Designing a nanobody against the exodeoxyribonuclease V alpha subunit

The surface this nanobody covers is a patch of β-strands where aromatic and aliphatic side chains lie exposed among polar ones. It belongs to the alpha subunit of exodeoxyribonuclease V from Pseudomonadota, and the sequence used may represent just one domain. All structures and outcomes described here are computed predictions, and none comes from an experiment.

Target sequence: MKTSSNLPHNTDHPQEKLQGSVERVTFHSESSGFCVLRVKVKGQRELITVIGSAASATAGEYIDCLGFWVNDRQHGQQFKTVSIKIVPPTTAKAV

Starting nanobody: QVQLQESGGGLVQAGGSLRLSCAASGNISSFLVVGWYRQAPGKEREFVAAILSLGITNYADSVKGRFTISRDNAKNTVYLQMNSLKPEDTAVYYCASIDKDYWGQGTQVTVSS

The two are predicted to dock like this:
């Protein structure tokens, strides 16, 4: 009998990526980095609530997140992050 | 308009416990983030604890391990259980809907040494 496929410690949850611009910072704790962000994501009609940890959080920044979608009956889909990176604006031009 | 009302403050000896309540006049689950803040005389209002609609919690370092925030949606109430109280916890404690910017009137907590 195989036992090597038990519940993985790194989770069966597929980690997903979310990228977008921070529309507003609902909450940010400087001491812990805990933050709740409202993020404009391409292809999403409504702002997405992003929950995570970041040393700084500023409206207007572009962020690249790794994490999981979570459903809230009252507030719809939210994104709980494993990581948040502030991504500088970069445009790659193809010729 | 939703109103928030704190209760449960009072005078307590150091090492003691208090449980603060924050009752909402409307549906408290409609708030994305509900939190507790405190303000001691001569100091800026500071964050204490928050609870998100998903049940995720966060605490200021100064209260972590001693305070517990919780929510009872059926009672439309958020609680702050404060254990192992210290004189430096003396302040007016405010309940707030952080995402809607609604604030209660505050409840005084005084911790005697």
């Amino acid at each position: 009998m195989k036992t090597s496929s038990n519940l993985p410690h790194n989770t069966d949850h597929p980690q997903e990526k979310l990228q977008g611009s921070v529309e507003r910072v609902t909450f940010h704790s400087e001491s812990s980095g805990f933050c709740v962000l409202r993020v404009k994501v391409k292809g999403q009609r409504e702002l997405i609530t992003v929950i995570g940890s970041a040393a700084s959080a500023t409206a207007g920044e572009y962020i690249d997140c790794l994490g999981f979608w979570v459903n809230d009956r009252q507030h719809g889909q939210q994104f709980k992050t494993v990581s948040i990176k502030i991504v500088p604006p970069t445009t790659a031009k193809a010729v | 308009q939703v109103q928030l009302q704190e209760s449960g403050g009072g005078l307590v000896q150091a090492g003691g416990s208090l449980r603060l309540s924050c009752a909402a006049s409307g549906n408290i689950s409609s708030f994305l983030v509900v939190g507790w803040y405190r303000q001691a005389p001569g100091k800026e209002r500071e964050f204490v604890a928050a609870i998100l609609s998903l049940g995720i919690t966060n605490y200021a370092d100064s209260v972590k391990g001693r305070f517990t925030i919780s929510r009872d949606n059926a009672k439309n109430t958020v609680y702050l259980q404060m254990n192992s109280l210290k004189p430096e916890d003396t302040a007016v404690y405010y309940c707030a809907s952080i995402d809607k910017d609604y604030w209660g009137q505050g409840t005084q907590v005084t911790v005697s040494s």

Residues are numbered sequentially along each chain, without an antibody numbering scheme. In the starting model, the binder's CDR1 lies against target V36, T49 and H75. CDR2 covers the hydrophobic target residues F34, I51 and V70 and forms hydrogen bonds to S32, D72 and Q78. Binder F47, in the framework, and I98, in CDR3, meet target F27. This design is the first running best, and each variant is made from the running best and compared with it.

S30G/L32P/L52I/I98E comes out far behind in the prediction. The mutations span all three CDRs, replacing residues that met target H75, V36, I51 and F27, among others. No reliable binding geometry emerges, so the loss cannot be traced to any one of them.

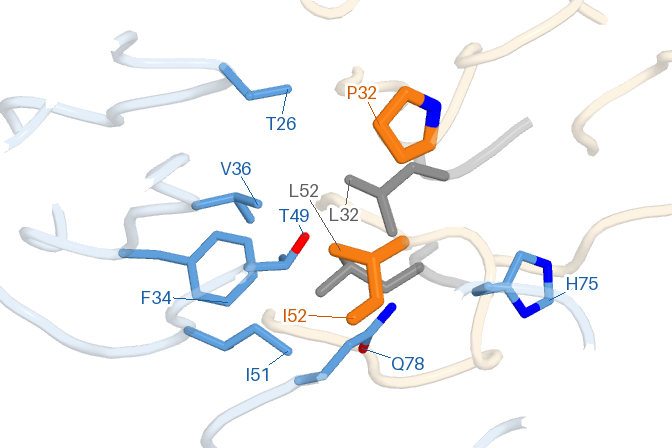
Binder mutations L32P and L52I are shown with old side chains in gray, new ones in orange, and target residues including F34, V36, I51 and H75 in blue. These views use one predicted model apiece and draw its polar contacts as dashes; only those that persist from model to model count as bonds in the text.

S30R/F31I/V34I/L54S is inferior by the score. Binder S30 had a backbone hydrogen bond to target H75, and L54 rested against target V70, D72 and Q78, while binder F31 and V34 made little or no contact. The variant's placement is uncertain, leaving the cause open.

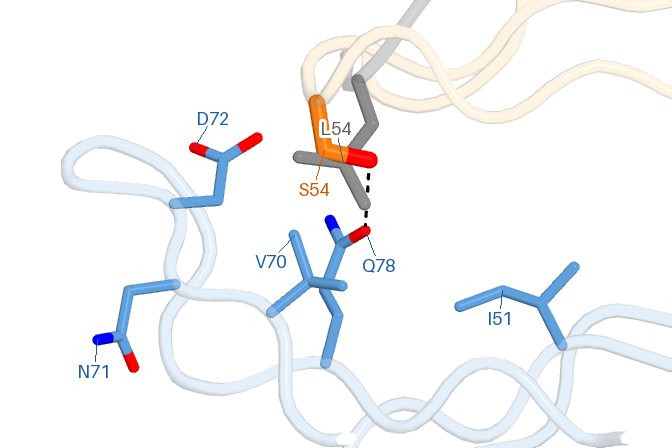
Binder mutation L54S is shown with target I51, V70, D72 and Q78.

L52V alone leaves the prediction about level. The shorter CDR2 side chain keeps target F34 and I51 but no longer reaches V36. Meanwhile binder S53 and L54 gain contact with target H75 and I51, respectively, which may compensate. The mutation is not carried forward.

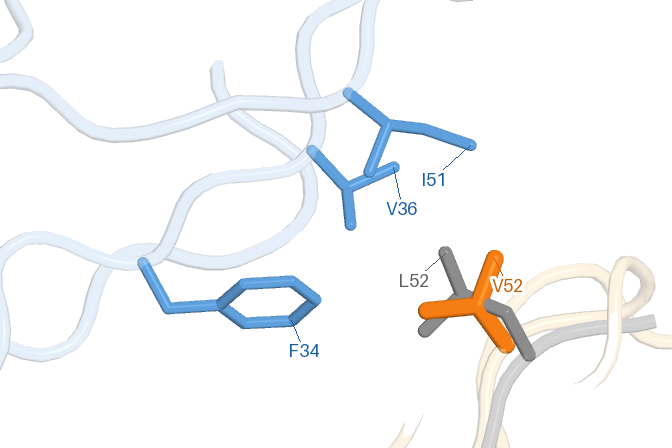
Binder mutation L52V appears beside target F34, V36 and I51.

The calculation strongly disfavors S30I/L32N/L52V/S53R. A polar amide replaces the leucine lying on target V36, and a long arginine replaces the serine bonded to target D72 and Q78. Either could spoil the fit, but there is no dependable model of the complex to check.

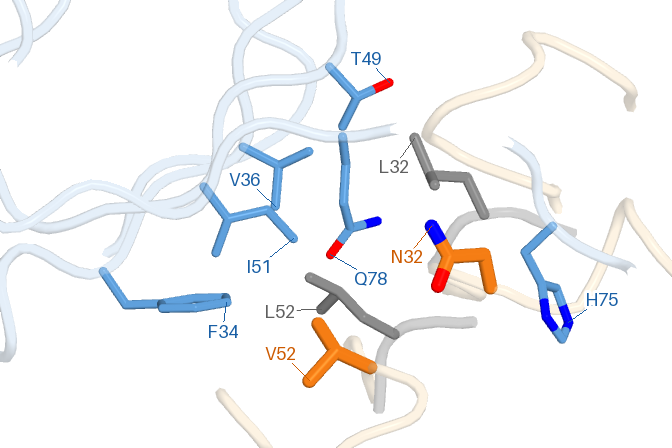
Binder mutations L32N and L52V are drawn with target F34, V36, T49, I51 and H75.

For L54S alone, the predicted effect is negative. Serine makes a backbone hydrogen bond to target D72 and a hydrogen bond to Q78, but gives up the leucine's packing against both and against V70. Nonpolar coverage seems to be worth more here than new polar bonds, which must compete with water.

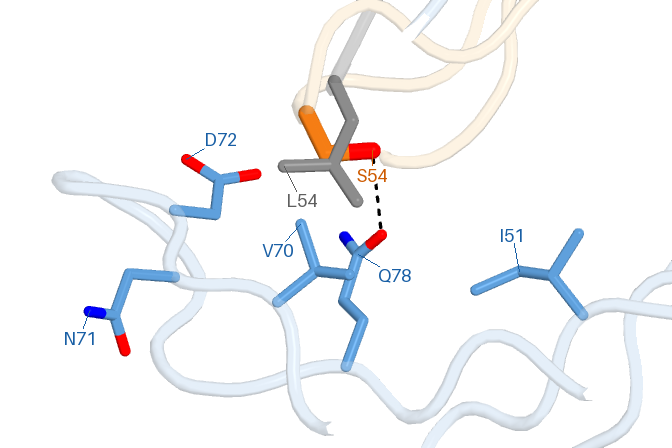
Binder mutation L54S appears among target V70, N71, D72 and Q78.

L32S is far inferior by the score. This CDR1 leucine lay across target V36, T49 and H75, and with serine the nanobody has no well-defined position. The single mutation suggests that hydrophobic bulk here anchors the interface, and its loss could also account for the earlier variants that replaced L32.

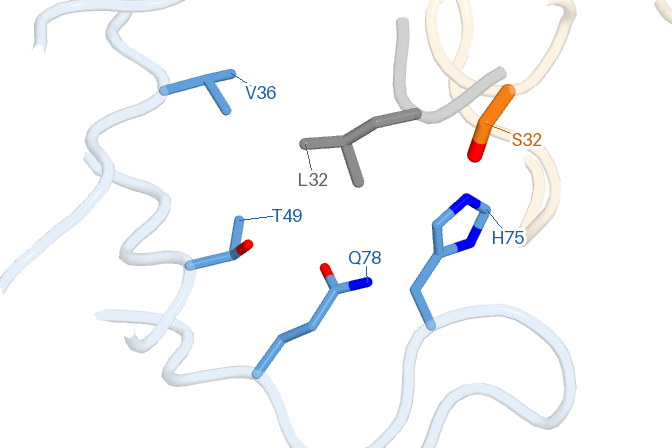
Binder mutation L32S is overlaid on the earlier design's pose, with target V36, T49, H75 and Q78.

S29H/L32T/S53Y/L54H has a large negative predicted effect. Binder S29 only grazed target Q74 and H75, but the other mutations remove two packing leucines and put a bulky ring in place of a small hydrogen-bonding residue. The new contacts cannot be assigned with confidence.

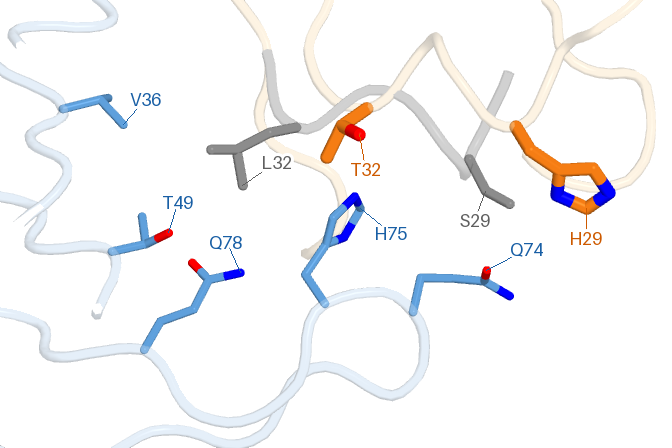
Binder mutations L32T and S29H are overlaid on the earlier design's pose, near target V36, T49, Q74 and H75.

S29H/L52V/S53K/N58S falls far behind in the prediction. No settled complex forms in the model, even though binder L32 is intact. Disturbing the bonds from binder S53 to target D72 and Q78, or from binder N58 to target S32, may be responsible, though neither change is isolated.

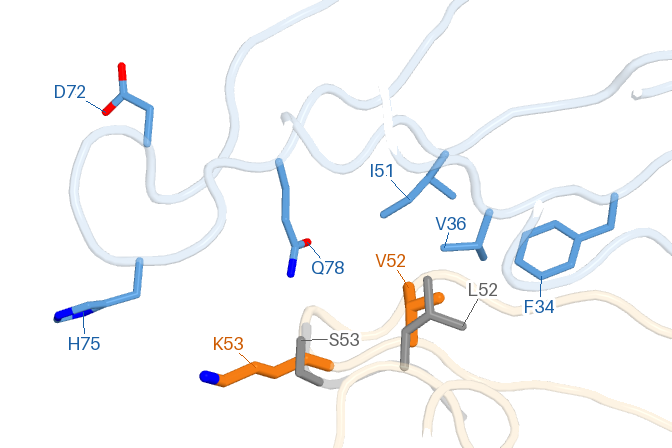
Binder mutations L52V and S53K are shown with target V36, I51, D72 and Q78.

F31T/L32N/N58V/D99R is heavily disfavored by the calculation. Binder F31 and D99 only brushed the target, whereas L32 packed against it and N58 made a hydrogen bond that a valine side chain cannot. Losing L32 might suffice, but no trustworthy arrangement is available to confirm that.

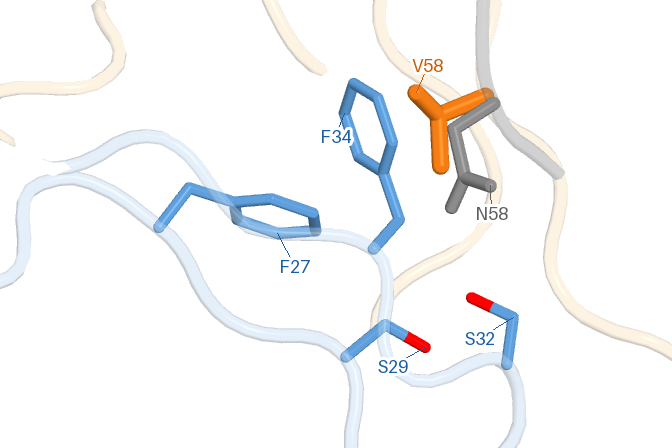
Binder mutation N58V is overlaid on the earlier design's pose, with target F27, S29, S32 and F34.

N58H comes out ahead in the prediction and becomes the running best. Like asparagine, this CDR2 histidine bonds to target S32 and touches F34, and it also reaches target F27. A polar aromatic ring plausibly suits a site where a hydroxyl sits beside two phenylalanines.

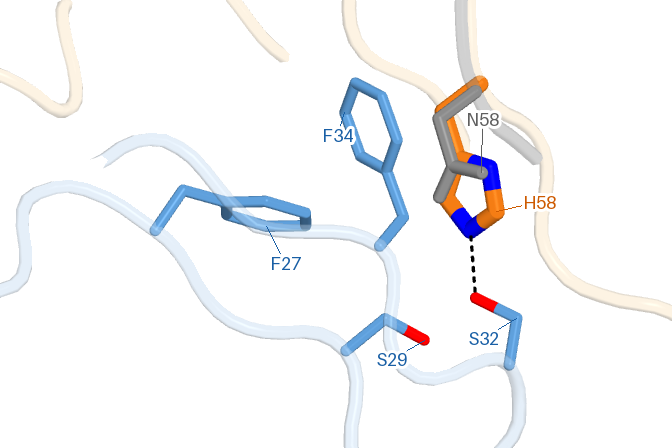
Binder mutation N58H appears with target F27, S29, S32 and F34.

V33L/L54I makes no appreciable difference to the score and is not kept. Binder residue 33 trades target V36 for F27, while residue 54 keeps target V70 and D72 but loses Q78 and K80. Binder S53 gains a bond to target H75, and L52 leaves target F34. The gains and losses appear to cancel.

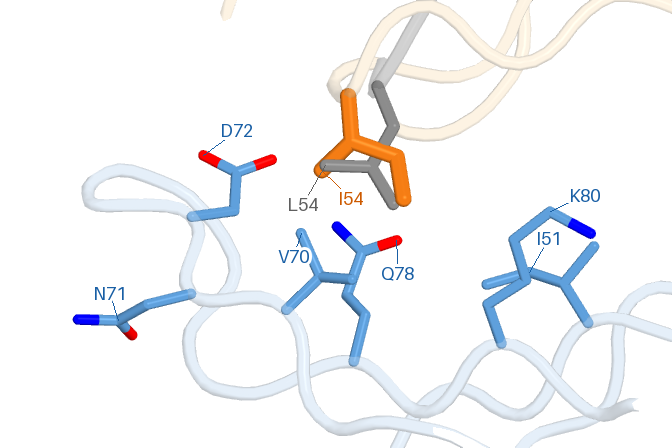
Binder mutation L54I is drawn with target V70, D72, Q78 and K80.

The predicted effect of V33L/T57W is negative. Binder T57 had no consistent contact, whereas tryptophan lies along S4, S5 and N6 in the target's N-terminal segment. Its backbone bonds to N6, as does that of binder G55. However, binder L33 again exchanges target V36 for F27, and L32 loses target T49. Those CDR1 losses may outweigh the added surface.

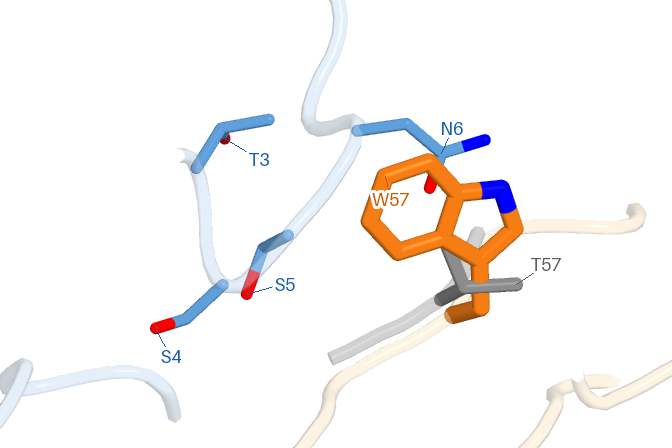
Binder mutation T57W is shown beside target T3, S4, S5 and N6.

V33L/L54I/T57W/Y59H is superior by the score, and all four mutations join N58H in the running best. Binder W57 and G55 engage the N-terminal segment as before. Now H59 also pairs its backbone with that of target S4, where tyrosine made no lasting contact, and binder H58 bonds to S4 too. Binder L33 spans target F27 and V36, and I54 covers target V70, D72 and Q78, although binder L52 and I56 lose some strand contacts. The longer backbone pairing may explain the gain, but the credit belongs to the combination.

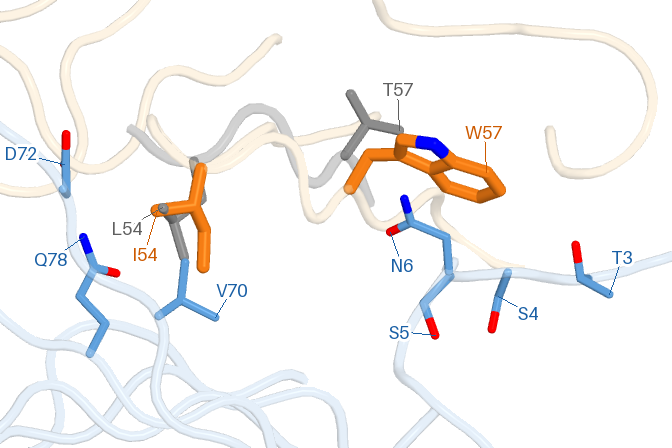
Binder mutations L54I and T57W appear with target S4, S5, N6, V70, D72 and Q78.

With I56Y, the design drops far behind in the prediction. The CDR2 isoleucine touched target N6, L7 and F34, bridging the N-terminal segment and the strands. Tyrosine meets target P8 and K80 instead, probably because its long, flat side chain cannot occupy the same space.

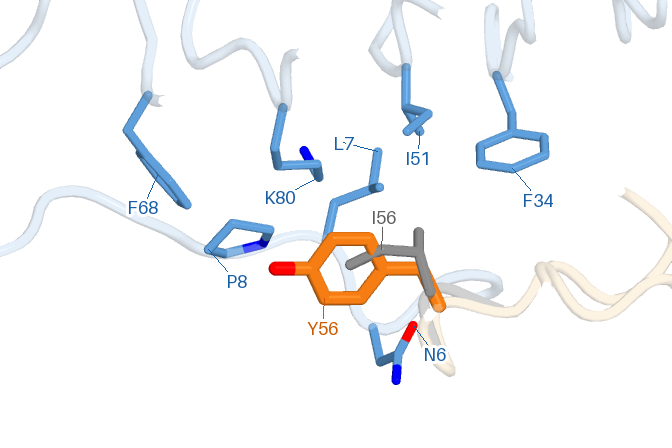
Binder mutation I56Y is drawn among target N6, L7, P8, F34 and K80.

S30D/L52D is strongly disfavored by the calculation. Binder S30 was only skimming target Q74 and H75, while L52 sat on target V36 and I51. Burying a carboxylate against those nonpolar residues should be costly, although two mutations and an unresolved binding mode leave this an inference.

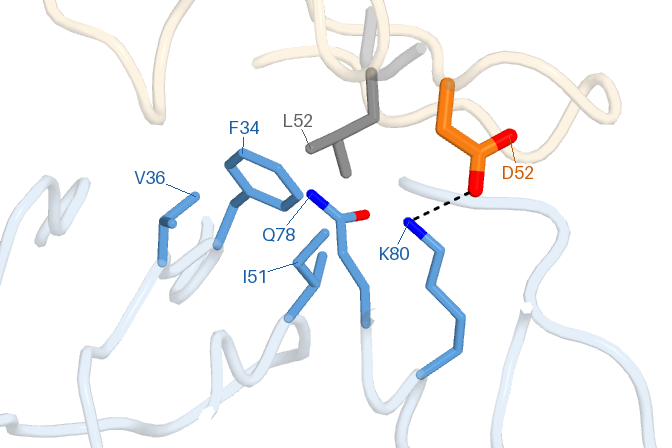
Binder mutation L52D is shown with target F34, V36 and I51.

By the score, I54G/W57S is greatly inferior. Glycine retains only a glancing contact with target D72, and serine makes no stable contact with the N-terminal segment. The bonds from binder G55 and H58 to that segment also vanish, suggesting that the larger side chains help hold the backbone bonding in place.

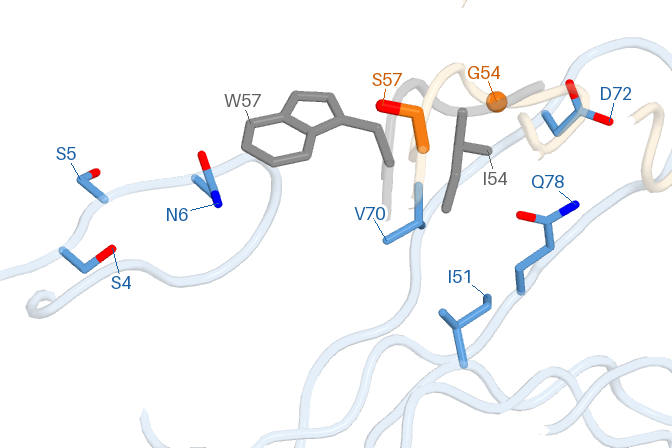
Binder mutations W57S and I54G appear with target S4, S5, N6, V70 and D72.

S29T/L52V has a positive predicted effect, and both mutations enter the running best. Where serine made only light contact, binder T29 forms a hydrogen bond to target Q74 and a backbone bond to H75. Binder V52 keeps target I51 but loses V36, and binder I56 regains target I51. Since L52V was neutral earlier, the threonine is a plausible source of the gain, but that comparison used a different background.

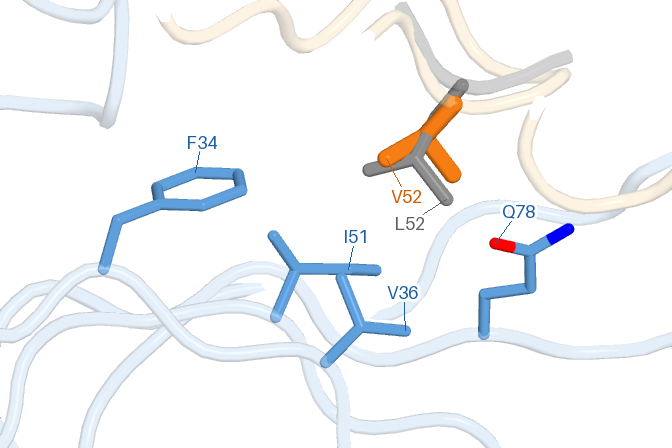
Binder mutation L52V is drawn beside target F34, V36, I51 and Q78.

G55L trails by a wide margin in the prediction. The glycine's backbone bond to target N6 disappears, and leucine finds no steady partner. Binder S53 also loses its bonds to target D72 and Q78, and L33 shifts from target F27 to T26. Glycine may permit a CDR2 turn that leucine distorts.

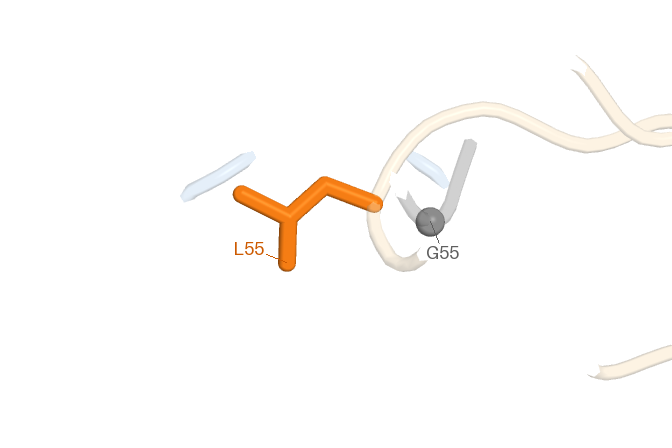
Binder mutation G55L is shown with no target residue near enough to draw.

The calculation disfavors S53T/W57F. Threonine preserves the bonds to target D72 and Q78 and adds contact with H75. Phenylalanine still touches target S5 and N6 and keeps a backbone bond to N6, but loses S4 and the backbone-to-backbone pairing. The smaller ring seems the likelier cause, though the mutations are not tested separately.

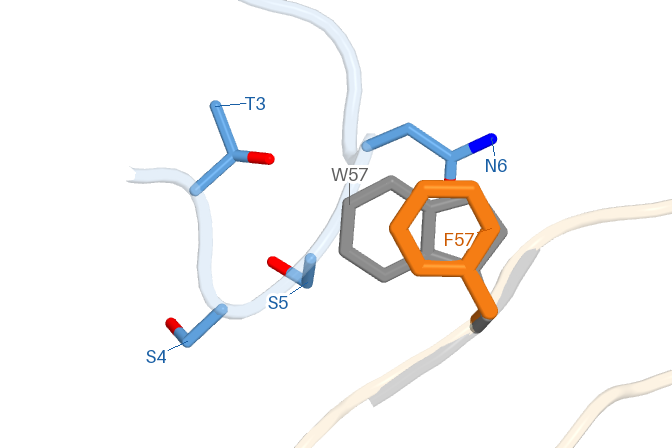
Binder mutation W57F appears alongside target T3, S4, S5 and N6.

The best design overall carries S29T/V33L/L52V/L54I/T57W/N58H/Y59H and comes out far ahead of the starting nanobody in the prediction, with a confidently modelled interface.

Final nanobody: QVQLQESGGGLVQAGGSLRLSCAASGNITSFLLVGWYRQAPGKEREFVAAIVSIGIWHHADSVKGRFTISRDNAKNTVYLQMNSLKPEDTAVYYCASIDKDYWGQGTQVTVSS

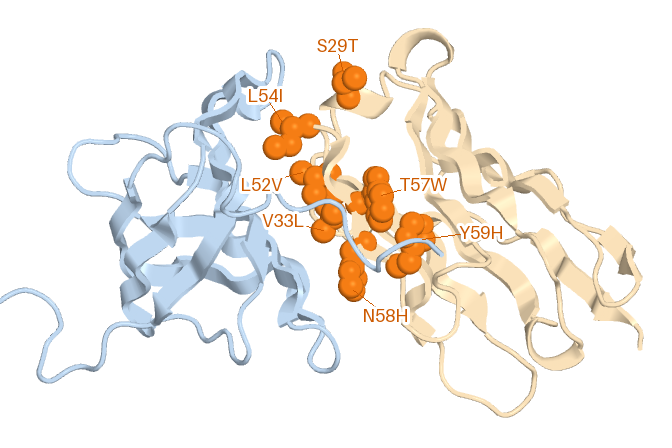
The whole final complex shows the target in pale blue and the binder in pale orange, with side chains that differ from the start as orange spheres.

On this target, the predictions favor a binder that covers the strands with aliphatic side chains. That means leucine at 32 against target T49 and H75, valine or leucine at 52 against target I51, leucine or isoleucine at 54 against target V70, and isoleucine at 56 between the strands and the N-terminal segment. Binder L33, F47 and I98 gather around target F27.

Around this core, the predictions favor hydrogen bonds from threonine at 29 to target Q74 and H75, from serine at 53 to target D72 and Q78, and from histidine at 58 to target S32. Binder G55, W57 and H59 extend the interface through backbone bonds to target N6 and S4, with W57 and H59 favored when introduced together with L33 and I54.

The calculations argue against serine at 32 or 54, leucine at 55 and tyrosine at 56. Less directly, because the evidence comes from combined mutations, they also discourage other polar residues or proline at 32, charge at 52, large side chains at 53 and smaller replacements for tryptophan at 57.